# Reading a nanobody interface on a YdhG-like domain

How can a binder cover an exposed tryptophan while also satisfying the polar side chains and backbone groups around it? This site on a YdhG-like domain-containing protein from Alphaproteobacteria poses that problem, mixing aromatic, polar and charged residues across strands and loops. All structures and binding effects described here are computed, not measured.

Target sequence: MVQSKAADVDTFLADADPARRPWLEKLRQMVRTNLPGHVEGMQWGMPVYSVDGKAIIAFASQKQYVSIYLTGVTIPPQHEEAWSKLDHGKGCVRFRKAEKIEFDLLAAILRDGVKA

Starting nanobody: QVQLQESGGGLVQAGGSLRLSCAASGNTSRINAMGWYRQAPGKEREFVASITRGGITEYADSVKGRFTISRDNAKNTVYLQMNSLKPEDTAVYYCAVLYFEDLEYQDMRIYWGQGTQVTVSS

Co-folded model of the target and the binder:
């Protein structure tokens, strides 16, 4: 597990692998756009996004993939089929190629799943 | 699973110090990071500090320079040294561990202690 020493998300992104950085920046913007009322911060060595003190989503740049943790999200029924095709665990998803991150699907899951 | 045992809370005068401890037992090999959150009456629980297994620390802005988090890996214990305490630090302090249920996917789960009261009198 790769954990960042960065004190904030701006620094986390500046330190990121240049090949992944544009995609991690896009991921940050997608989360921020689709999570109104969020607080962004570094916790546990990764960017964490919280609403009302509850961690909702986090992401990390691992050695072999980008991991996205949906700790405060329930996968909505209308997104379950698309979700099932991803390389996912119980509450996380990983993308070996950052350019293949499913930004539109993840944005929809955030908009629909946090309110549950 | 893991069990958490907190200690070190209490009543202290403003400007004073306390040291919180939290010992973890059980399947501790899956603990990636340990930390502290706090909840004041009528407020939401908030992040205070975290430390990873590798010693990477993070602090909330409100406690930087006053609080120090550390861990003893052999004892699976995290400590929070709280100096220059203010009445605003009054809260229930919760030990938290970031626990990986599945090491391949690194499914995150936060386990919480039962909390220990810290009261700072003016």
């Amino acid at each position: 597990m790769v954990q960042s020493k960065a004190a904030d998300v701006d620094t986390f992104l500046a330190d990121a692998d240049p090949a992944r950085r544009p995609w991690l920046e896009k991921l940050r913007q997608m989360v921020r756009t689709n999570l109104p009322g969020h607080v962004e911060g570094m916790q546990w060595g990764m960017p964490v996004y919280s609403v009302d003190g509850k961690a909702i989503i986090a992401f990390a740049s691992q050695k072999q993939y980008v991991s996205i943790y949906l700790t405060g999200v329930t996968i909505p029924p209308q997104h379950e089929e698309a979700w099932s095709k991803l390389d996912h665990g119980k509450g996380c998803v990983r993308f070996r190629k950052a350019e293949k991150i499913e930004f539109d699907l993840l944005a929809a899951i955030l908009r629909d799943g946090v309110k549950a | 699973q893991v069990q958490l045992q907190e200690s070190g809370g209490g009543l202290v005068q403003a400007g004073g110090s306390l040291r919180l401890s939290c010992a973890a037992s059980g399947n501790t090999s899956r603990i990636n990071a340990m930390g502290w959150y706090r909840q004041a009456p009528g407020k939401e629980r908030e992040f205070v500090a975290s430390i990873t297994r590798g010693g990477i620390t993070e602090y909330a802005d409100s406690v930087k320079g006053r609080f120090t988090i550390s861990r003893d890996n052999a004892k699976n214990t995290v400590y929070l040294q709280m100096n220059s305490l203010k009445p605003e630090d009054t809260a229930v302090y919760y030990c938290a561990v970031l626990y990986f249920e599945d090491l391949e996917y690194q499914d995150m789960r936060i386990y919480w202690g039962q909390g220990t009261q810290v009261t700072v009198s003016s």

Numbering runs sequentially along each chain and follows no antibody scheme. At the start, the binder's Ala33, Tyr37, Ser50 and Leu98 surround target Trp44. CDR2 lies along target Gln3 to Lys5, and CDR3 reaches target Met1, Tyr69 and the stretch from Asp87 to Arg94. Each mutant is made from and compared with the template, the best design so far.

## p.Asn32Glu

This mutant is predicted to perform worse than the template. Asn32 in CDR1 hydrogen-bonds to target Gln3, whereas the glutamate mutant has no reliable bound model. A longer, charged side chain may be a poor stand-in for the neutral amide.

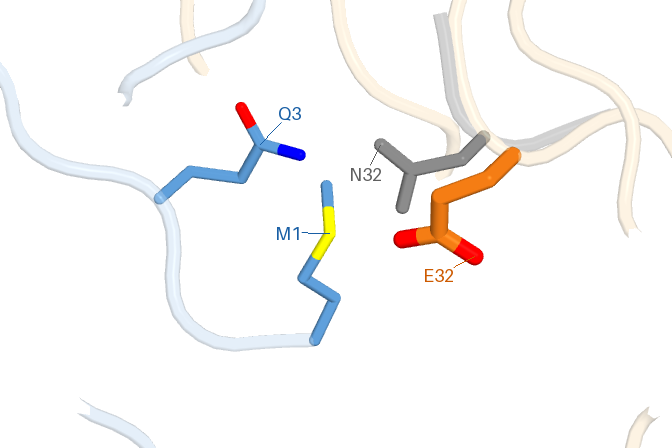
p.Asn32Glu, with the old side chain in gray, the new one in orange and target Met1 and Gln3 in blue. The close-ups each come from a single predicted structure, whose polar contacts are dashed; the text counts only contacts that most of the models share.

## p.Gly35Gln

This substitution greatly weakens predicted affinity. Gly35 in CDR1 only grazes target Trp44, and with glutamine the binder cannot be placed confidently. Glycine probably leaves room that the indole ring needs.

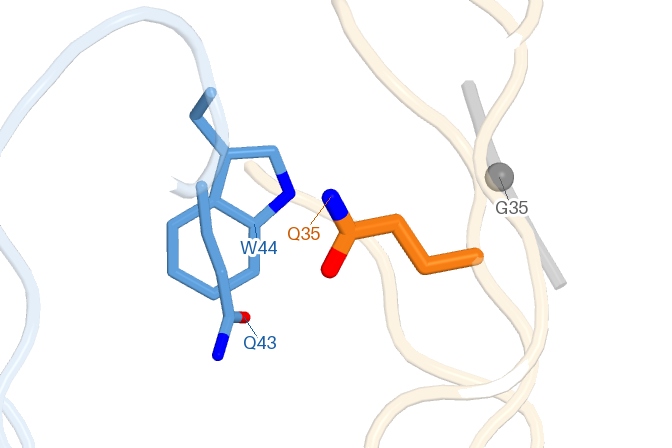
p.Gly35Gln beside target Gln43 and Trp44.

## p.Tyr105Trp

The change seems to help in the model, and this mutant becomes the template. Tyr105 in CDR3 hydrogen-bonds to target Asp87 and rests against His88, Gly89 and Arg94. Trp105 instead lies on target Met1, and its backbone hydrogen-bonds to target Tyr69.

Its neighbours adjust too. Binder Phe100 gains contact with target Tyr69, and binder Gln106 with target Cys92 and Arg94, while binder Asp107 gives up hydrogen bonds to the target backbone at Gly91 and Cys92. The larger ring appears to favor a different seating of the loop.

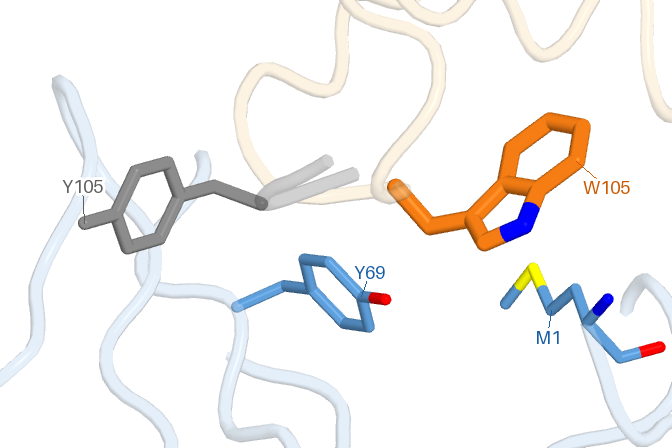
p.Tyr105Trp with target Met1 and Tyr69, the old binder superimposed on the new pose.

## p.Ala33Phe

p.Ala33Phe is expected to weaken binding severely. Ala33 in CDR1 sits against target Trp44, and the mutant yields no trustworthy complex. A phenyl ring likely overfills a space suited to a methyl group.

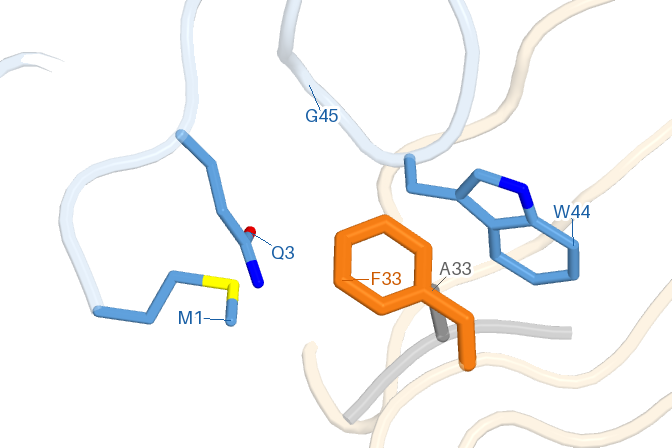
p.Ala33Phe among target Met1, Gln3, Trp44 and Gly45.

## p.Gln106Gly

The modelled mutant performs worse than the template. Binder Gln106 lies against target Gly89, Cys92 and Arg94, while glycine only brushes Tyr69 and Cys92. Binder Trp105 gains contact with target Arg94 but loses its backbone bond to Tyr69. Lost packing and a more flexible loop could both contribute.

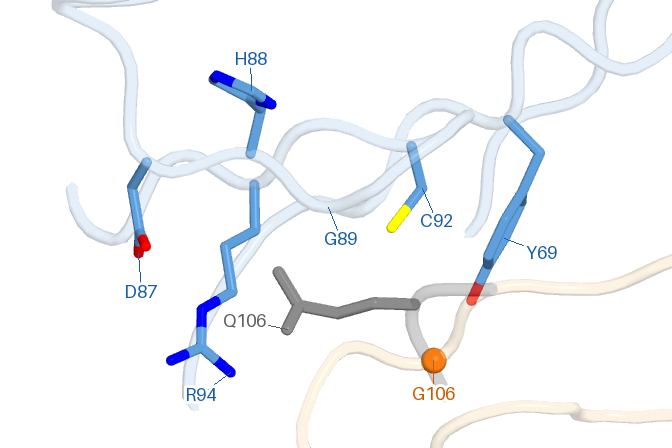
p.Gln106Gly near target Tyr69, Gly89, Cys92 and Arg94.

## p.Asn32Phe/p.Trp105Val

This pair sharply lowers computed affinity. It removes the amide that bonds to target Gln3 and the indole that covers target Met1. No dependable pose emerges, so new contacts cannot be read and the loss cannot be assigned to either substitution.

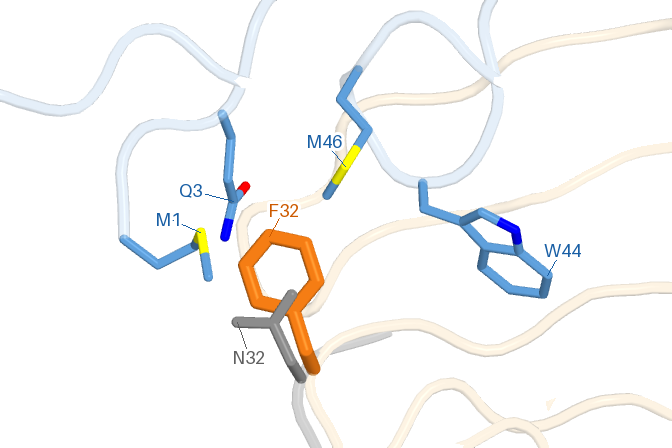
p.Asn32Phe with target Met1, Gln3, Trp44 and Met46.

## p.Asn32Phe/p.Gln106Glu

Together, these changes seem to hurt predicted binding. Binder Phe32 trades the hydrogen bond to target Gln3 for packing against Met1 and Gln3, and binder Thr52 now bonds to that glutamine. Binder Glu106 forms a salt bridge with target Arg94 but leaves Cys92. Attractive new contacts do not guarantee a net gain.

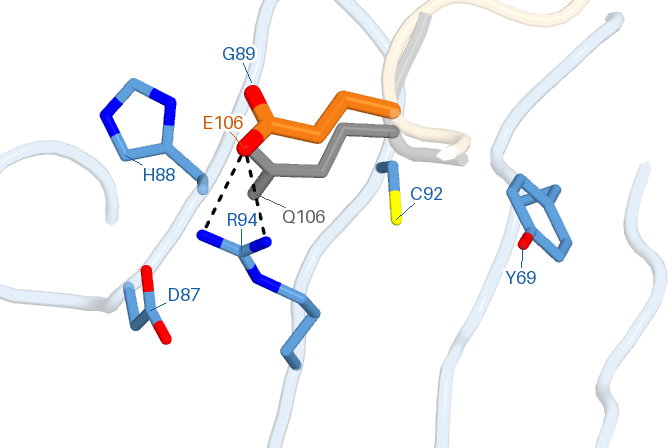
p.Gln106Glu near target Gly89, Cys92 and Arg94.

## p.Phe100Ile

p.Phe100Ile is expected to weaken binding greatly. Phe100 in CDR3 touches both Met1 and Tyr69 of the target, but isoleucine makes no lasting contact. Binder Trp105 also leaves those residues for target Asp87 and His88, suggesting that the phenyl ring supports the loop's arrangement.

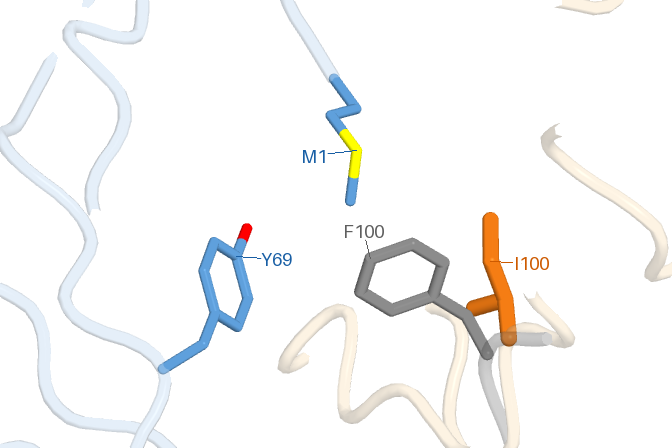
p.Phe100Ile with target Met1 and Tyr69.

## p.Leu98Trp/p.Trp105Phe

This mutant is predicted to perform far worse than the template. In CDR3, Trp98 keeps leucine's contact with target Trp44 and reaches Val48. Phe105 only skims target Met1, Tyr69 and Cys92, without the backbone hydrogen bond. Crowding at 98, poorer coverage at 105, or both may be responsible.

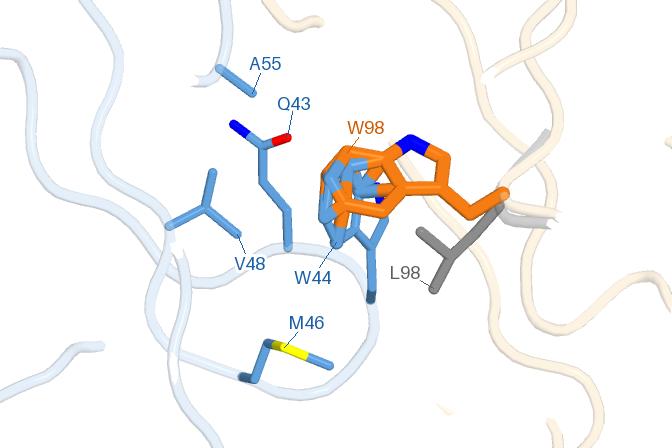
p.Leu98Trp among target Gln43, Trp44, Met46, Val48 and Ala55.

## p.Phe100Met

Methionine here weakens modelled affinity. Though flexible and hydrophobic, it keeps no steady hold on target Met1 or Tyr69. Binder Trp105 again moves toward target Asp87 to Gly89 and loses its bond to Tyr69. Position 100 appears to need a flat ring as well as hydrophobicity.

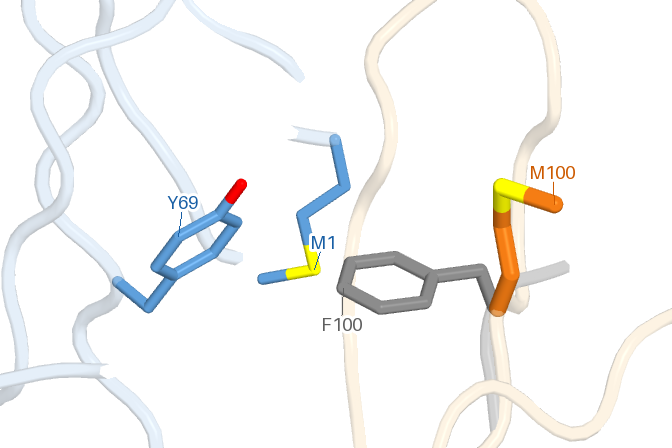
p.Phe100Met with target Met1 and Tyr69.

## p.Asn32Gln/p.Trp105Lys

These changes seem to hurt badly in the model. Binder Gln32 touches target Met1 and bonds to Gln3 through its own backbone. Binder Lys105 exchanges target Met1 and Tyr69 for a backbone hydrogen bond to Arg94, and binder Phe100 and Gln106 lose the packing that arrived with tryptophan. The loop seems partly to revert, although neither substitution is tested alone.

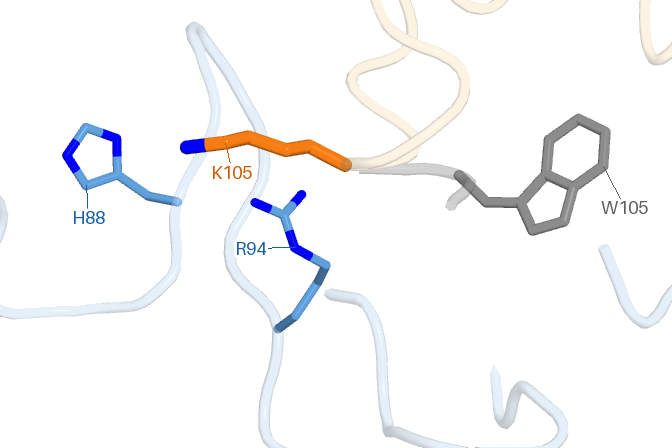
p.Trp105Lys with target His88 and Arg94, the old binder superimposed on the new pose.

## p.Glu58Gln/p.Gln106Glu

This pair is expected to improve binding, and both substitutions join Trp105 in the template. Glu58 in CDR2 simply rests against target Met42. Gln58 keeps that contact and hydrogen-bonds to the target backbone at Ser4, Ala6, Trp44 and Gly45. Unlike a carboxylate, an amide can donate as well as accept hydrogen bonds, which plausibly suits this patch.

Binder Glu106 replaces glutamine's packing with a salt bridge to target Arg94. That bridge also forms in the unfavorable p.Asn32Phe/p.Gln106Glu mutant, so its own worth is uncertain, and the credit belongs to the pair.

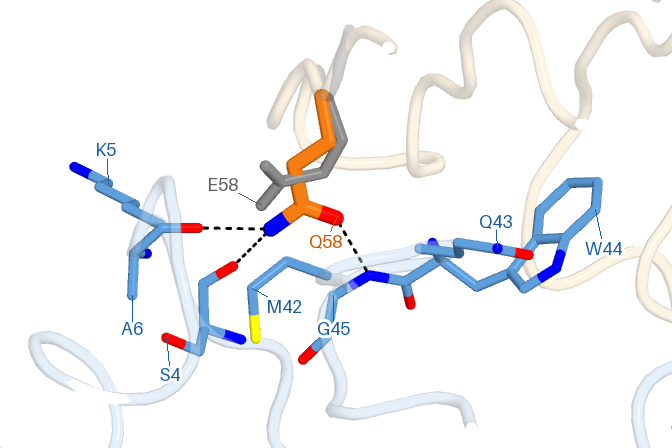
p.Glu58Gln with target Ser4 to Ala6 and Met42 to Gly45.

## p.Asn32Ile/p.Met108Ala

The modelled mutant performs far worse than the new template. Binder Ile32 touches target Met1 but loses the bond to Gln3. In CDR3, Met108 spans target Tyr69 and Thr71, whereas alanine reaches only Tyr69. Binder Phe100 and Trp105 also let go of that tyrosine, so the damage may extend beyond the substituted positions.

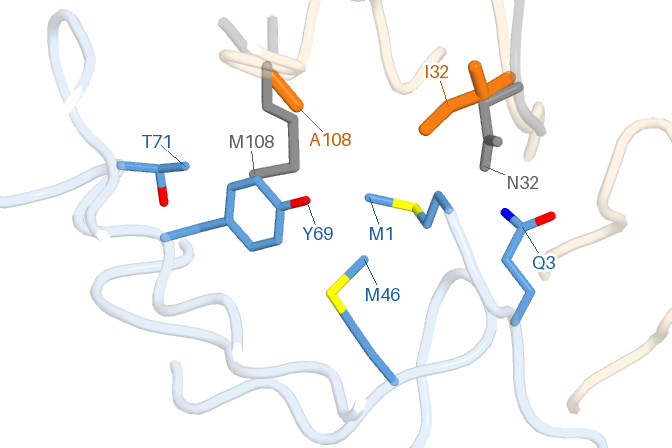
p.Asn32Ile/p.Met108Ala with target Met1, Gln3, Met46, Tyr69 and Thr71.

## p.Gly35Asp/p.Ile56Tyr

This combination greatly reduces predicted affinity. Tyr56 in CDR2 lies along target Gln3 to Lys5, as isoleucine does. Binder Asp35 gains hydrogen bonds to target Gln43 and Trp44, but binder Tyr37 and Ser50 stop packing against that tryptophan, and Ser50 loses its bond to the target backbone. Disturbing the pocket probably costs more than the new bonds return.

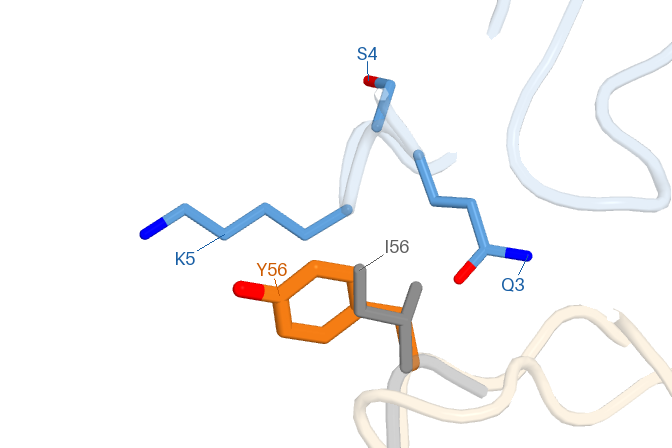
p.Ile56Tyr along target Gln3, Ser4 and Lys5.

## p.Ile56Tyr/p.Trp105Phe

These changes seem to hurt computed binding. Binder Tyr56 again keeps isoleucine's partners. Phe105 leaves target Met1 and Tyr69 for Asp87 to Gly89, Cys92 and Arg94, much like the original tyrosine. That shift is a plausible cause, though Tyr56 may contribute.

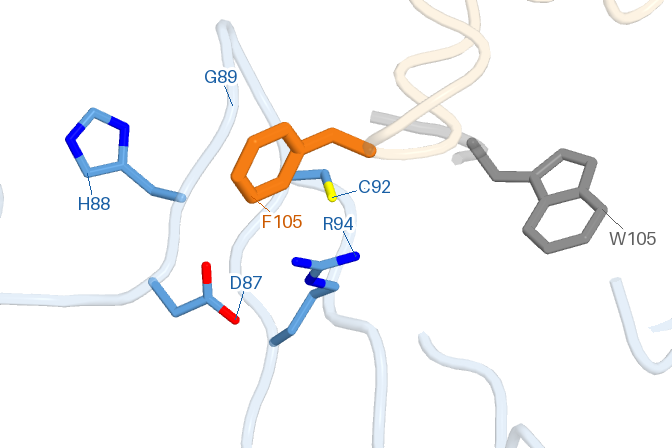
p.Trp105Phe with target Asp87, His88, Gly89, Cys92 and Arg94, the old binder superimposed on the new pose.

## p.Phe100Leu

p.Phe100Leu is expected to weaken binding. Like isoleucine and methionine, leucine fails to maintain phenylalanine's contacts with target Met1 and Tyr69. Binder Trp105 slides toward target Asp87 to Gly89, and binder Glu106 loses its salt bridge, again suggesting that Phe100 organizes the loop.

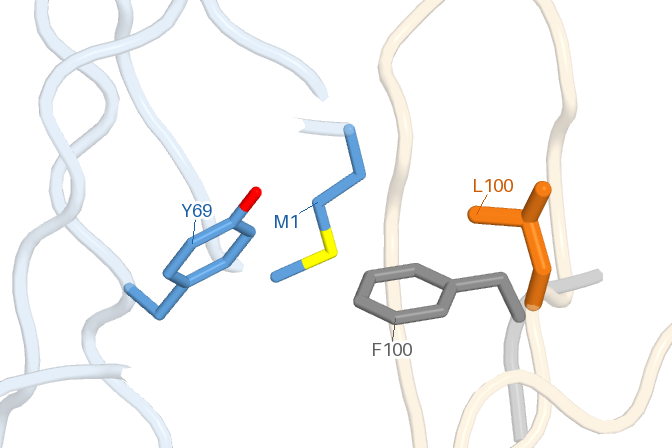
p.Phe100Leu with target Met1 and Tyr69.

## p.Met34Phe/p.Ile56Glu

This mutant is predicted to perform about on par with the template, which is retained. Residue 34 in CDR1 hardly meets target Trp44 in either form. Binder Glu56 keeps target Ser4 and Lys5 but loses Gln3, and binder Gln58 drops its bond to the backbone of target Trp44. The contacts do not explain why these losses are tolerated.

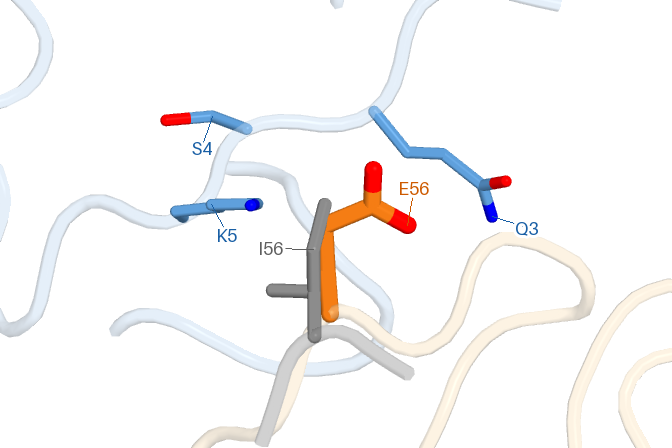
p.Ile56Glu along target Gln3, Ser4 and Lys5.

## p.Gly35Gln/p.Ile56Tyr

This pair severely weakens predicted affinity. In the template, Gly35 borders target Trp44 and Ile56 follows target Gln3 to Lys5, but the mutant gives no credible complex. Because p.Gly35Gln alone behaves the same way in the starting design, crowding at position 35 is the likely cause.

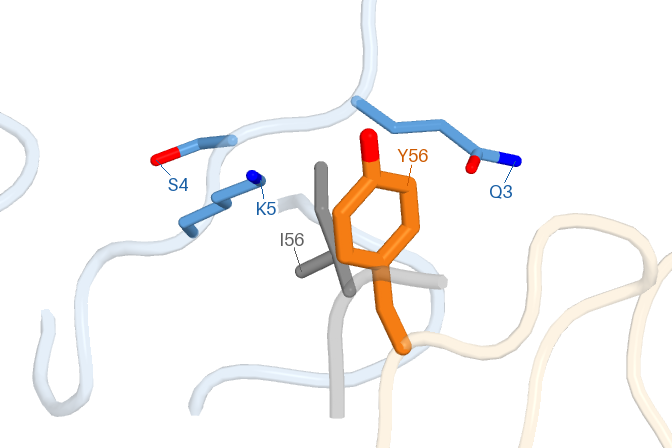
p.Ile56Tyr beside target Gln3, Ser4 and Lys5.

## The final design: p.Glu58Gln/p.Tyr105Trp/p.Gln106Glu

The best design carries these three substitutions. It is predicted to bind far better than the starting nanobody, with moderate confidence in the modelled interface.

Final sequence: QVQLQESGGGLVQAGGSLRLSCAASGNTSRINAMGWYRQAPGKEREFVASITRGGITQYADSVKGRFTISRDNAKNTVYLQMNSLKPEDTAVYYCAVLYFEDLEWEDMRIYWGQGTQVTVSS

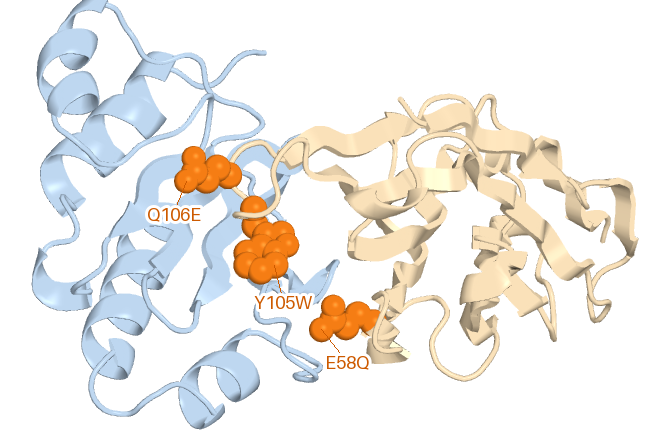
The final complex, with the target in pale blue, the binder in pale orange and the side chains of p.Glu58Gln/p.Tyr105Trp/p.Gln106Glu as orange spheres.

## What this target wants

The predictions favor an uncrowded pocket for target Trp44, lined by binder Ala33, Tyr37, Ser50, Ala96 and Leu98, with glycine at 35. In CDR3 they favor Phe100 and Trp105 engaging target Met1 and Tyr69, and Met108 is retained alongside. The preferred polar residues are Asn32 facing target Gln3 and, as a pair, Gln58 facing the target backbone and Glu106 facing target Arg94. Binder positions 34 and 56 appear more tolerant, on the evidence of one double mutant.

The predictions argue against bulk at binder positions 33 and 35, aliphatic replacements at 100, glutamate at 32 and glycine at 106. Every mutant that replaces Trp105 also fares worse, though always alongside another substitution. New contacts look most promising when they leave the tryptophan pocket and the seating of CDR3 intact.